The target is a pyridoxamine 5'-phosphate oxidase family protein from *Georgenia yuyongxinii*, and the binder is a nanobody, a single antibody domain that contacts its target mainly through three variable loops (CDR1, CDR2 and CDR3). All structures and effects described here are computed, and none has been confirmed by experiment.

Target sequence: MSIKVEVAELGAAMAEHDFAYLLSPGQERPHVVALVPRLVGGELVLDSPGRSALALAGDHPAVTLVFPPRQASGFTLIVDGVVRAVDAESDSSGVPTLTVVPAHAILHRPAVRTS

Starting nanobody sequence: QVQLVESGGGLVQAGGSLRLSCAASGFTGRINRMRWYRQAPGKEREWVAAIEVATGDTYYADSVKGRFTISRDNAKNTVYLQMNSLKPEDTAVYYCNVIVQSEEHGVETYWGQGTQVTVSA

Backbone model:
């Protein structure tokens, strides 16, 4: 079961989830890191995504964020986006960041039919 | 080491108000988000409100919009829930929740013990 989430509703959908896995395309398999995205001006700011995610963003800007449900019965929030900016050191905090423009979002739950 | 202590719950008549507090201490990482959840008897725990620490942005479940306000004291790592126009269906144990992201790539979630709110007709 999948429900489309409008970009304007991302803040509320994200607020119900604890964190996301950032999936960055790699050569052989995706790189995965857990982090807490912030929504700023309609864009996703990812603080301290790790060296691998920062390096991959240049050549592979299409990324996915997967917010697992807190309970097995809940929905996974899946956000596809494109890295717009890589900041190896922010002028305000000195924390490396990725900025991702969301393109598509869904709430997903496995289709399980009860007998 | 990490402690979340809720206070401010109690018994109140419908239409009344309560203010919940959650004092957070013992964290070594940066707090990313502070939230309130509630759980009524026989129901799953449900999200009520959240505040994004870096931006101050607030978010609310539809069932409490316009009646509840989440706020935060930056200096003390204390989050509040002002609950106005209370209804019997708001009766629940209210839980404070904190999300932390550390530089060691750890995402950690913490829960308080809960404080009972009972709204009588």
């Amino acid at each position: 079961m999948s429900i489309k989430v409008e970009v304007a509703e991302l803040g509320a959908a994200m607020a119900e989830h604890d964190f996301a896995y950032l999936l960055s395309p790699g050569q052989e398999r995706p790189h995965v890191v857990a982090l807490v995205p912030r929504l700023v001006g309609g864009e996703l700011v990812l603080d301290s995504p790790g060296r691998s995610a920062l390096a991959l963003a240049g050549d592979h800007p299409a990324v996915t964020l997967v917010f697992p449900p807190r309970q097995a019965s809940g929905f996974t929030l899946i956000v596809d986006g494109v890295v717009r900016a890589v900041d190896a050191e922010s002028d305000s905090s000195g924390v490396p960041t990725l900025t991702v423009v969301p393109a598509h979002a869904i709430l997903h739950r496995p289709a399980v039919r009860t007998s | 080491q990490v402690q979340l202590v809720e206070s401010g719950g109690g018994l109140v008549q419908a239409g009344g108000s309560l203010r919940l507090s959650c004092a957070a201490s013992g964290f070594t990482g940066r707090i990313n988000r502070m939230r309130w959840y509630r759980q009524a008897p026989g129901k799953e725990r449900e999200w009520v409100a959240a505040i994004e620490v870096a931006t101050g942005d607030t978010y609310y479940a539809d069932s409490v919009k316009g009646r509840f306000t989440i706020s935060r004291d930056n200096a003390k790592n204390t989050v509040y829930l002002q609950m106005n126009s209370l209804k019997p269906e708001d009766t629940a144990v209210y839980y404070c929740n904190v999300i932390v992201q550390s530089e060691e790539h750890g995402v950690e979630t913490y829960w308080g013990q809960g404080t009972q709110v009972t709204v009588s007709a």

Residues are numbered sequentially along each chain as shown, not by an antibody numbering scheme.

In its modelled pose, the starting nanobody covered a target surface made of a helix and the loop after it (Gly11 to Phe19), a strand and loop region (Ala34 to Val40), and the neighborhood of Asp47 and Arg70. Three CDR1 residues faced this surface. Binder Asn32 packed on target Val36, and the Arg33 side chain hydrogen-bonded to the backbone of Met14, His17 and Pro37. Arg35 formed a salt bridge with target Asp18 and hydrogen bonds to the backbone of Ala15 and His17, although target Arg70, of like charge, lay close by. From CDR2, Ala54 packed on Arg38 and Tyr59 on Gly11, Ala12 and Ala15. From CDR3, Ile99 packed on Asp18 and Val36, Val107 on Phe19, Ala34, Leu35 and Val36, and Thr109 on Asp18. Gln101 packed on Leu35 and hydrogen-bonded to the backbone of Val36 and Asp47. Framework residues Tyr37, Trp47 and Trp111 completed the contact. In each round below, edits were made to the best design so far, called the parent sequence.

### Round 1: Arg35Tyr

The edit Arg35Tyr, in CDR1 of the starting design, is computed to be strongly unfavorable, and the parent sequence was kept. Arg35 had paired with target Asp18 and hydrogen-bonded to the backbone of Ala15 and His17. With tyrosine, the model no longer placed the nanobody with confidence. A likely reason is charge: tyrosine is neutral and cannot replace the salt bridge to Asp18.

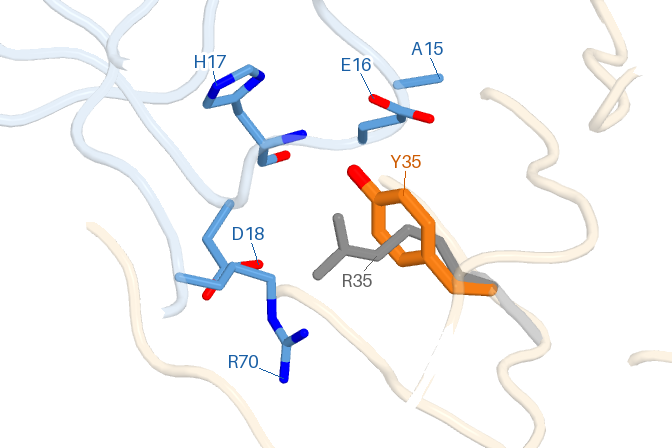
Arg35Tyr in CDR1, with the old side chain in gray, the new one in orange laid onto the earlier design's pose, and target residues Ala15, Glu16, His17, Asp18 and Arg70 in blue. These views use one predicted model apiece and draw its polar contacts as dashes; some don't hold up in repeat predictions, and the text doesn't count them.

### Round 2: Ala54Tyr

Ala54Tyr, in CDR2, is computed to be unfavorable, by a plain rather than a large margin, and the parent sequence was unchanged. Ala54 had packed its small side chain on target Arg38. No trustworthy contacts could be read for the tyrosine. The much larger ring may have been hard to fit at a position previously filled by a single methyl group, but this is only an inference from size.

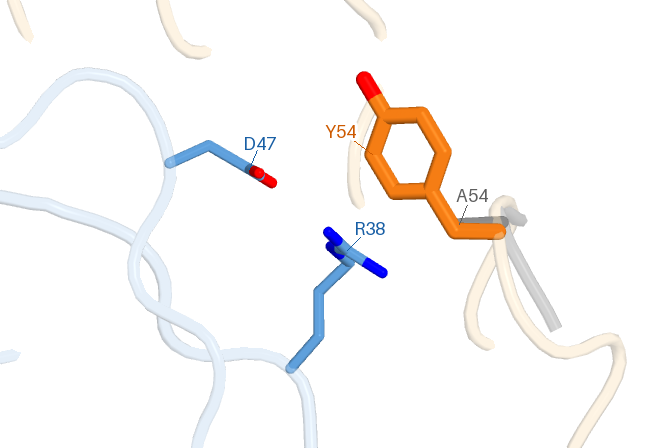
Ala54Tyr in CDR2, shown with target residues Arg38 and Asp47.

### Round 3: Arg30Phe and Ile99Leu

Arg30Phe in CDR1 and Ile99Leu in CDR3 were introduced together, and the pair is computed to be strongly unfavorable. The parent sequence stayed in place. Arg30 had no steady target contact at this stage, whereas Ile99 packed on target Asp18 and Val36. Neither new residue was placed confidently. Because the edits were made jointly, the loss cannot be assigned to one of them, and the earlier contacts do not explain its size.

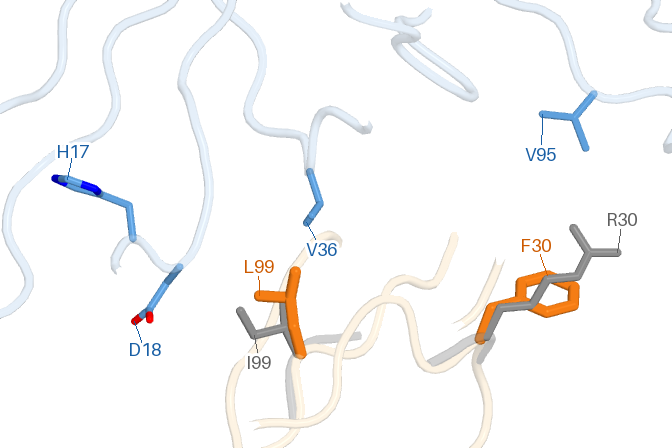
Arg30Phe and Ile99Leu laid onto the earlier design's pose, with target residues His17, Asp18, Val36 and Val95.

### Round 4: Asn32Tyr

Asn32Tyr, in CDR1, is computed to be strongly favorable, and the edited design became the parent sequence. Asn32 had only packed on target Val36. Tyr32 kept that contact, added packing on Arg38 and formed a hydrogen bond to Asp47. Elsewhere, Arg33 lost its hydrogen bond to the backbone of Met14, and Tyr37 lost one to the backbone of Glu16. The gain probably reflects tyrosine's combination of a broad aromatic face and a polar hydroxyl, which suits a patch holding both a nonpolar valine and charged residues.

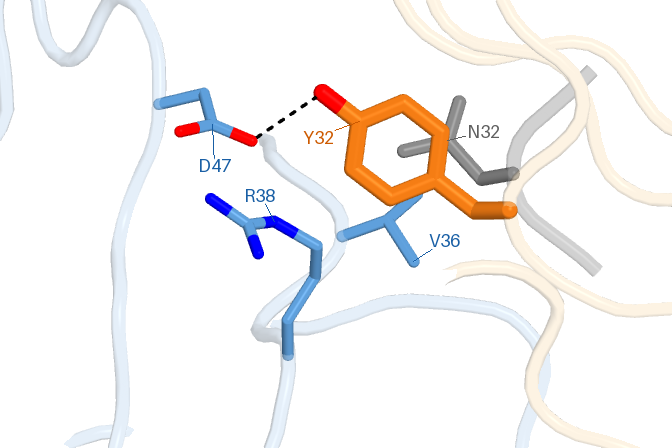
Asn32Tyr in CDR1, shown with target residues Val36, Arg38 and Asp47.

### Round 5: Arg33Tyr and Glu103Ala

Arg33Tyr in CDR1 and Glu103Ala in CDR3, made together, are computed to be favorable, and the double edit was carried into the parent sequence. In the previous parent, Arg33 hydrogen-bonded to the backbone of His17, and Glu103 hydrogen-bonded to target Ser48. Tyr33 instead packed on Ala15 and Val36, while Ala103 made no steady contact. Tyr37 regained its hydrogen bond to the backbone of Glu16, Glu44 packed on Gln71, and Glu52 hydrogen-bonded to the backbone of Leu39; Gln101 lost its bond to the backbone of Asp47. An aromatic side chain is a reasonable match for nonpolar Ala15 and Val36, but the round does not show how much each edit contributed.

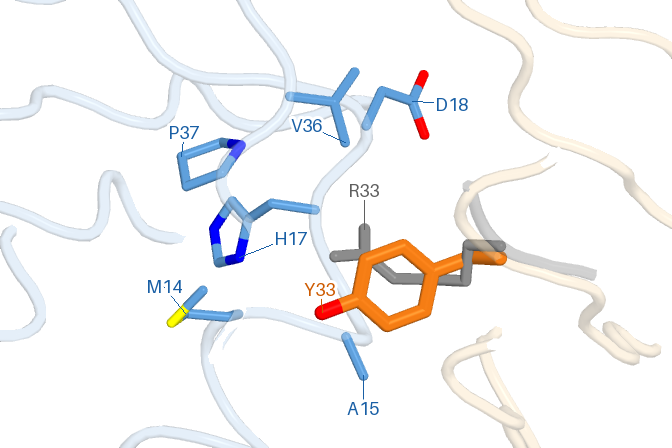
Arg33Tyr in CDR1, shown with target residues Met14, Ala15, His17, Asp18, Val36 and Pro37.

### Round 6: Glu52Asp

Glu52Asp, in CDR2, is computed to be strongly unfavorable, so the parent sequence did not change. Glu52 packed on target Leu39 and hydrogen-bonded to its backbone. For Asp52 the model gave no reliable placement. Aspartate carries the same charge on a shorter side chain, so lost reach is the likelier cause.

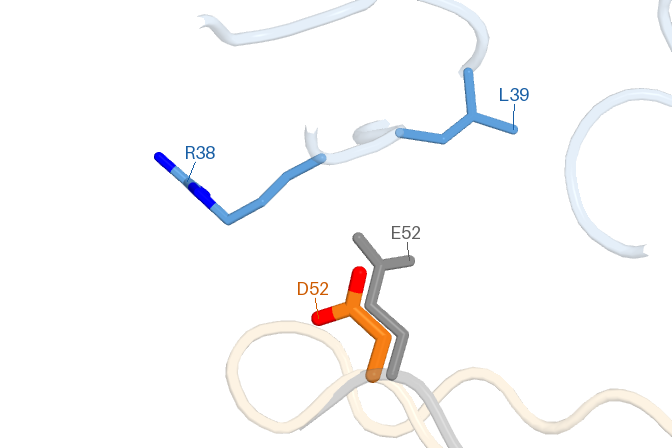
Glu52Asp in CDR2, shown with target residues Arg38 and Leu39.

### Round 7: Tyr32Leu

Tyr32Leu, at the CDR1 position edited in round 4, is computed to be strongly unfavorable, and the parent sequence retained its tyrosine. Tyr32 packed on Val36 and Arg38 and hydrogen-bonded to Asp47. The leucine variant yielded no dependable pose. Leucine is nonpolar and cannot make the hydrogen bond to Asp47, which may account for part of the loss.

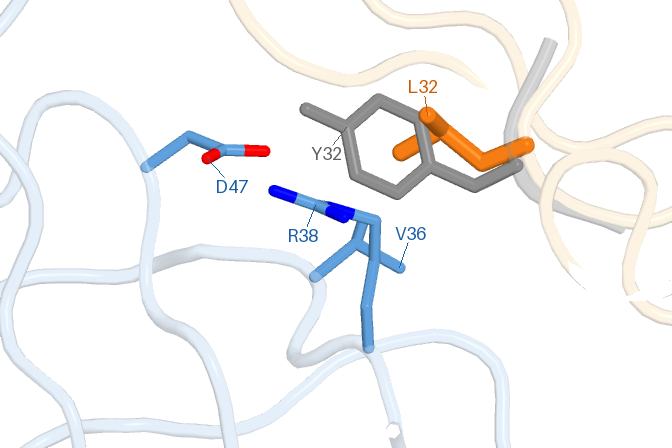
Tyr32Leu laid onto the earlier design's pose, with target residues Val36, Arg38 and Asp47.

### Round 8: Glu52His

Glu52His returned to CDR2 and is computed to be strongly unfavorable; the parent sequence stood. The glutamate's packing on Leu39 and its hydrogen bond to that residue's backbone were again the contacts at stake, and the model was not confident of where His52 would sit. Histidine replaces a flexible chain with a ring, a change of shape that may not suit this spot.

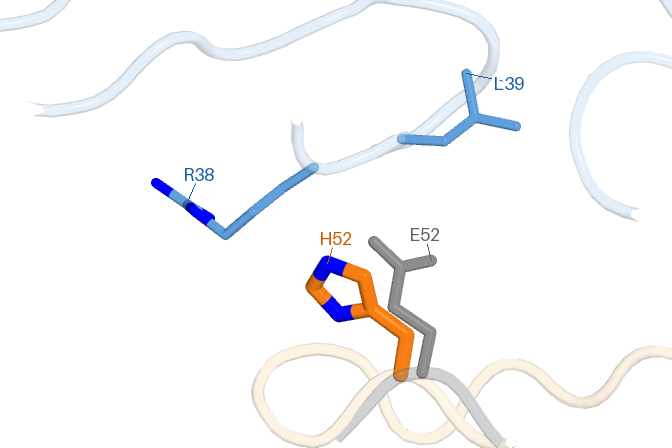
Glu52His in CDR2, shown with target residues Arg38 and Leu39.

### Round 9: Thr109Glu

Thr109Glu, in CDR3, is computed to be strongly unfavorable and was not carried forward. Thr109 packed on target Asp18. Glutamate would bring a negative charge toward that negatively charged residue, and repulsion is the simplest explanation, although the variant's own pose was too uncertain to show it.

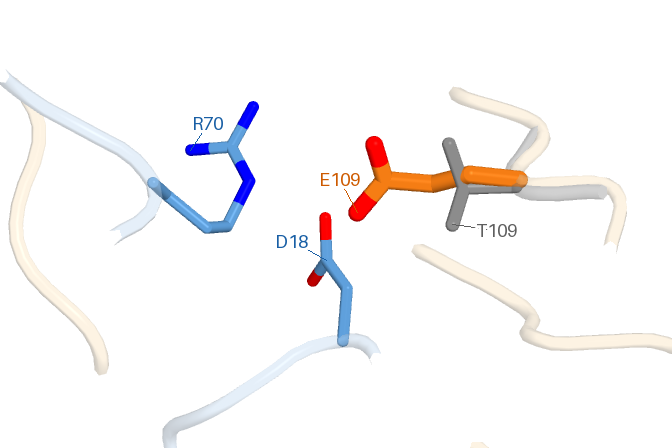
Thr109Glu laid onto the earlier design's pose, with target residues Asp18 and Arg70.

### Round 10: Arg35Tyr in the newer parent

Arg35Tyr was tested again, now alongside Tyr32, Tyr33 and Ala103, and is once more computed to be strongly unfavorable. The parent sequence kept Arg35. This arginine still held its salt bridge to Asp18 and its hydrogen bonds to the backbone of Ala15 and His17, and the tyrosine variant again lacked a confident pose. Loss of the positive charge opposite Asp18 remains the likely reason, and the altered neighbors did not make up for it.

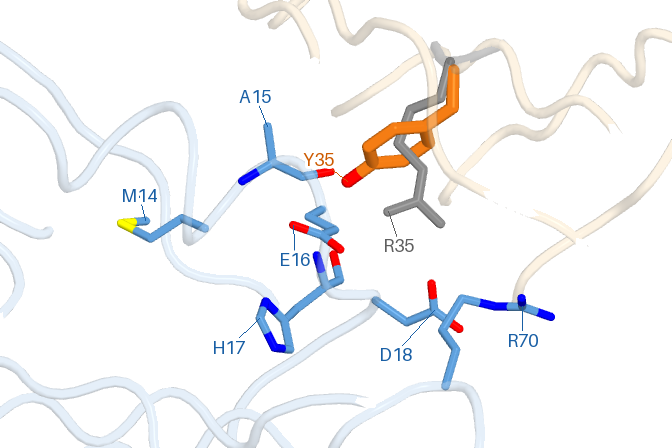
Arg35Tyr laid onto the earlier design's pose, with target residues Met14, Ala15, Glu16, His17, Asp18 and Arg70.

### Round 11: Tyr59His

Tyr59His, at the far end of CDR2, is computed to be strongly unfavorable, leaving the parent sequence as it was. Tyr59 packed on Gly11, Ala12 and Ala15, a run of small residues on the target's helix. His59 could not be placed with confidence. Its ring is smaller and more polar than tyrosine's, so it would be expected to cover this surface less well.

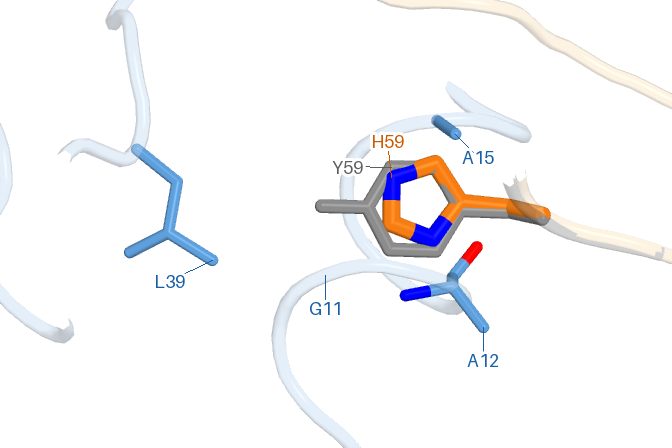
Tyr59His laid onto the earlier design's pose, with target residues Gly11, Ala12, Ala15 and Leu39.

### Round 12: Tyr33Gly

Tyr33Gly, in CDR1, is computed to be strongly unfavorable, and Tyr33 stayed in the parent sequence. It packed on target Ala15 and Val36. Glycine has no side chain with which to fill that space, which probably explains the loss, though no confident pose was available to confirm it.

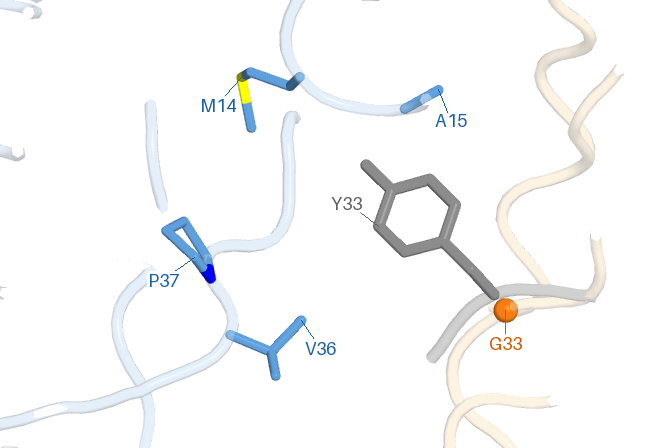
Tyr33Gly laid onto the earlier design's pose, with target residues Met14, Ala15, Val36 and Pro37.

### Round 13: Gln101Ala

Gln101Ala, in CDR3, is computed to be neutral, and the parent sequence was retained. Gln101 packed on Leu35 and Val36 and hydrogen-bonded to the backbone of Val36. Ala101 kept only a marginal touch on Val36, while Trp47 gained packing on Ala12. The glutamine's contacts therefore seem to add little on balance, or else the change at Trp47 offset their loss.

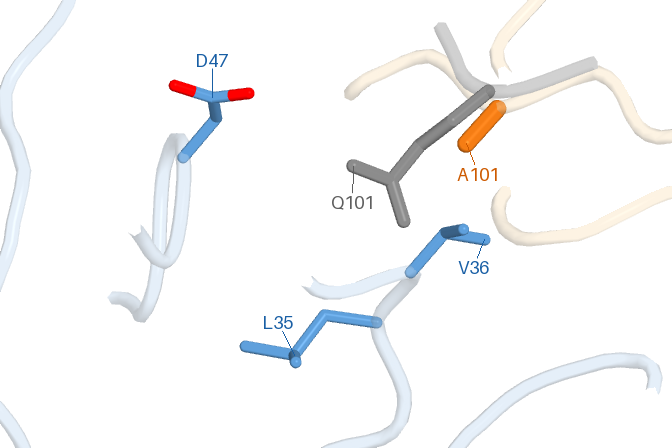
Gln101Ala in CDR3, shown with target residues Leu35, Val36 and Asp47.

### Round 14: Arg30Lys and Ala50Ile

Arg30Lys in CDR1 and Ala50Ile in CDR2, tested as a pair, are computed to be strongly unfavorable. The parent sequence was not altered. By this stage Arg30 formed a salt bridge with target Asp47 and packed on Arg38 despite their like charges, and Ala50 made slight contact with Ala15. Neither replacement had a confident position. Lysine preserves the positive charge, so loss of charge cannot be the reason, and the data do not separate the two edits.

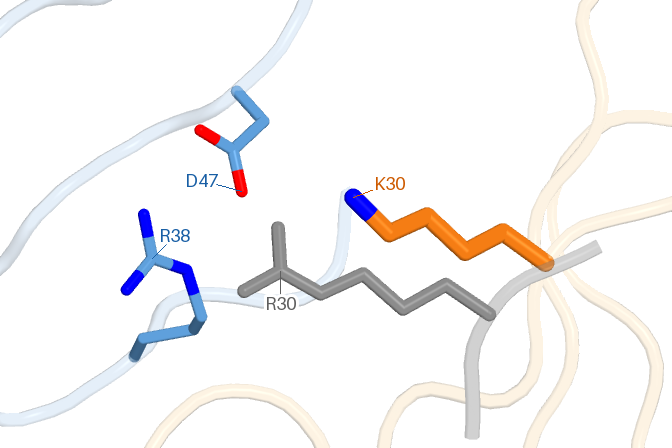
Arg30Lys in CDR1, shown with target residues Arg38 and Asp47.

### Round 15: Ile99Glu and Thr109Tyr

Ile99Glu and Thr109Tyr, both in CDR3, are together computed to be strongly unfavorable, and neither entered the parent sequence. Ile99 packed on Asp18 and Val36, and Thr109 on Asp18. The pose was unreliable with both edits present. Glu99 would put a negative charge near Asp18 and a charged group against nonpolar Val36, a plausible source of trouble, but the share due to Tyr109 is unknown.

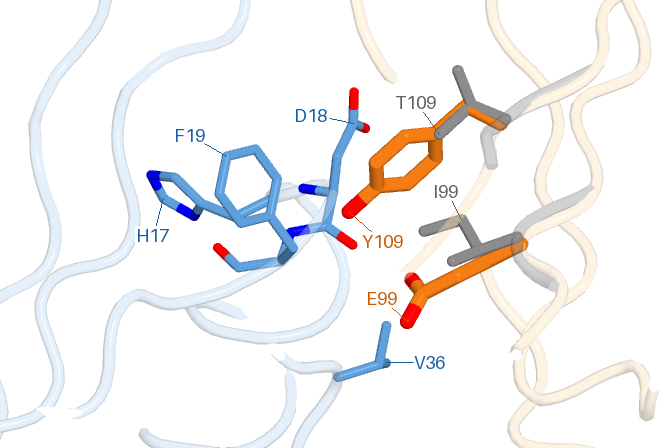
Ile99Glu and Thr109Tyr laid onto the earlier design's pose, with target residues His17, Asp18, Phe19 and Val36.

### Round 16: Tyr32Phe and Tyr33Phe

Tyr32Phe and Tyr33Phe, adjacent in CDR1, are computed to be strongly unfavorable in combination, and the parent sequence kept both tyrosines. Tyr32 packed on Val36 and Arg38 and hydrogen-bonded to Asp47; Tyr33 packed on Ala15 and Val36. Phenylalanine retains the ring but lacks the hydroxyl, so aromatic bulk alone appears insufficient across this pair. Which hydroxyl matters more cannot be told from this round, and the model's pose was not firm.

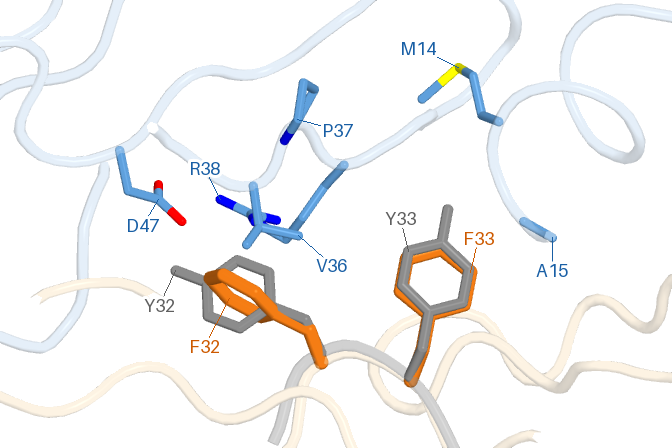
Tyr32Phe and Tyr33Phe laid onto the earlier design's pose, with target residues Met14, Ala15, Val36, Pro37, Arg38 and Asp47.

### Round 17: Glu52Gln

Glu52Gln, in CDR2, is computed to be favorable, and the edited design became the new parent sequence. Glu52 had packed on Leu39 and hydrogen-bonded to its backbone. Gln52 kept the hydrogen bond and packed on Arg38 instead. Glutamine is close to glutamate in length but uncharged, so it preserves the reach that aspartate lacks. Why the neutral form should be better beside a positively charged arginine is not evident from the contacts.

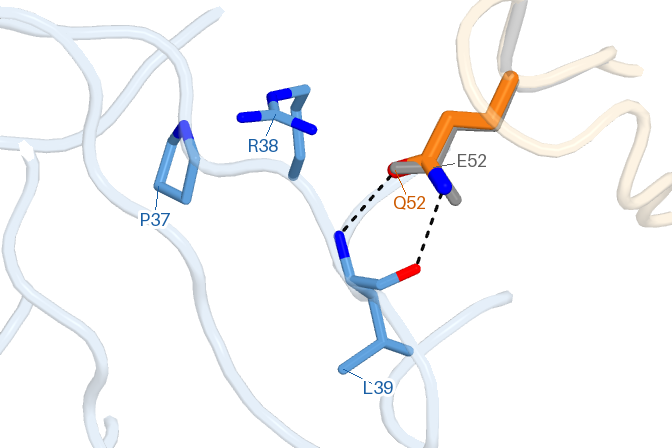
Glu52Gln in CDR2, shown with target residues Pro37, Arg38 and Leu39.

### Round 18: Tyr32Val

Tyr32Val, in CDR1, is computed to be unfavorable, a plain loss, and the parent sequence remained in use. Val32 still packed on Val36 and Arg38, but the hydrogen bond to Asp47 was gone. New hydrogen bonds from Arg35 to the backbone of Glu16 and from Gln101 to the backbone of Asp47 did not compensate. The comparison suggests that the polar contact with Asp47 matters in addition to the packing.

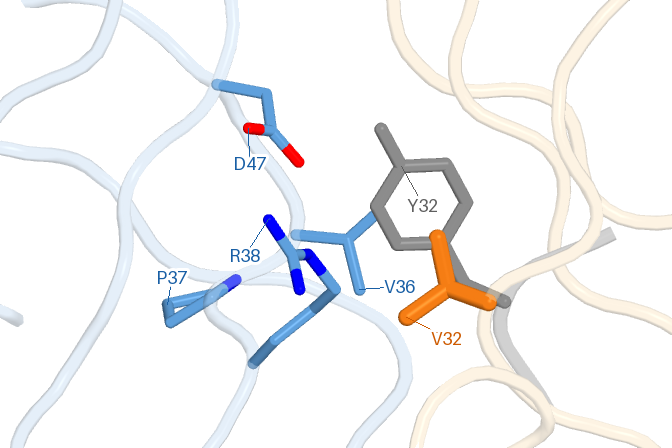
Tyr32Val in CDR1, shown with target residues Val36, Pro37, Arg38 and Asp47.

### Round 19: Gln52Asp and Tyr59Arg

Gln52Asp and Tyr59Arg, both in CDR2, are computed to be strongly unfavorable as a pair, and the parent sequence was left intact. Gln52 packed on Arg38 and hydrogen-bonded to the backbone of Leu39, while Tyr59 packed on Gly11, Ala12 and Ala15. Neither new side chain was confidently placed. Aspartate's shorter reach and the loss of tyrosine's ring could each contribute, but the round does not divide the effect between them.

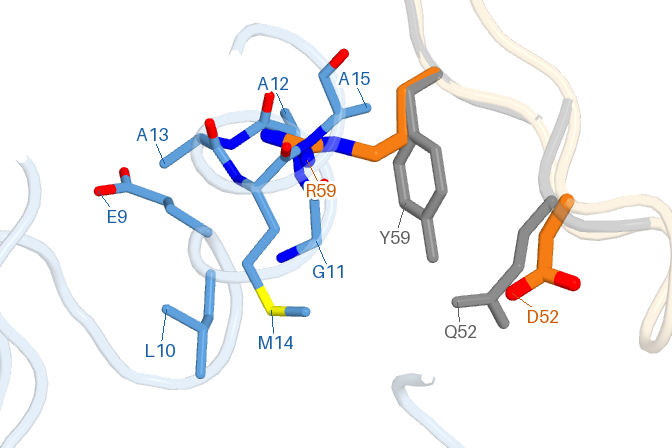
Gln52Asp and Tyr59Arg laid onto the earlier design's pose, with target residues Glu9 to Ala15.

### The final design

The best design overall was the parent sequence from round 17, which differs from the start by Asn32Tyr, Arg33Tyr, Glu52Gln and Glu103Ala. It is computed to be strongly favorable relative to the starting design, and its modelled interface is confident.

Final nanobody sequence: QVQLVESGGGLVQAGGSLRLSCAASGFTGRIYYMRWYRQAPGKEREWVAAIQVATGDTYYADSVKGRFTISRDNAKNTVYLQMNSLKPEDTAVYYCNVIVQSAEHGVETYWGQGTQVTVSA

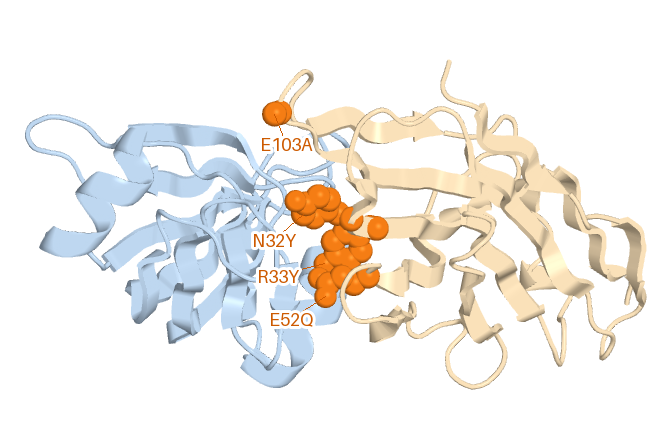
The whole final complex, with the target in pale blue, the binder in pale orange, and the side chains that differ from the start as orange spheres.

### What this target wants from a binder

The predictions favor a CDR1 that combines aromatic and charged side chains. At position 32, tyrosine is preferred: it packs on target Val36 and Arg38 and reaches Asp47 with a hydrogen bond. Asparagine, leucine and valine all fared worse, as did phenylalanine when paired with Tyr33Phe. At position 33, tyrosine suits the nonpolar surface of Ala15 and Val36, and glycine is to be avoided; its advantage over arginine is less certain, because Glu103Ala came with it. Position 35 calls for arginine opposite Asp18, since tyrosine failed there in two backgrounds. Arg30 is also best left alone, given its salt bridge to Asp47, though it was only ever edited alongside another residue.

In CDR2, position 52 favors a side chain with the length of glutamine, able to hydrogen-bond to the backbone of Leu39. Glutamate was workable but less favorable, and aspartate and histidine are best avoided. Tyrosine at position 59 covers the small helix residues Gly11, Ala12 and Ala15, and histidine was a poor substitute. Position 54 prefers to stay small.

In CDR3, the surface near Asp18 appears to disfavor added negative charge, most clearly at position 109, where threonine should be kept. Ile99 is a sensible residue to retain against Asp18 and Val36, although its edits were never tested alone. Position 101 tolerates alanine and looks like the freest place for further variation.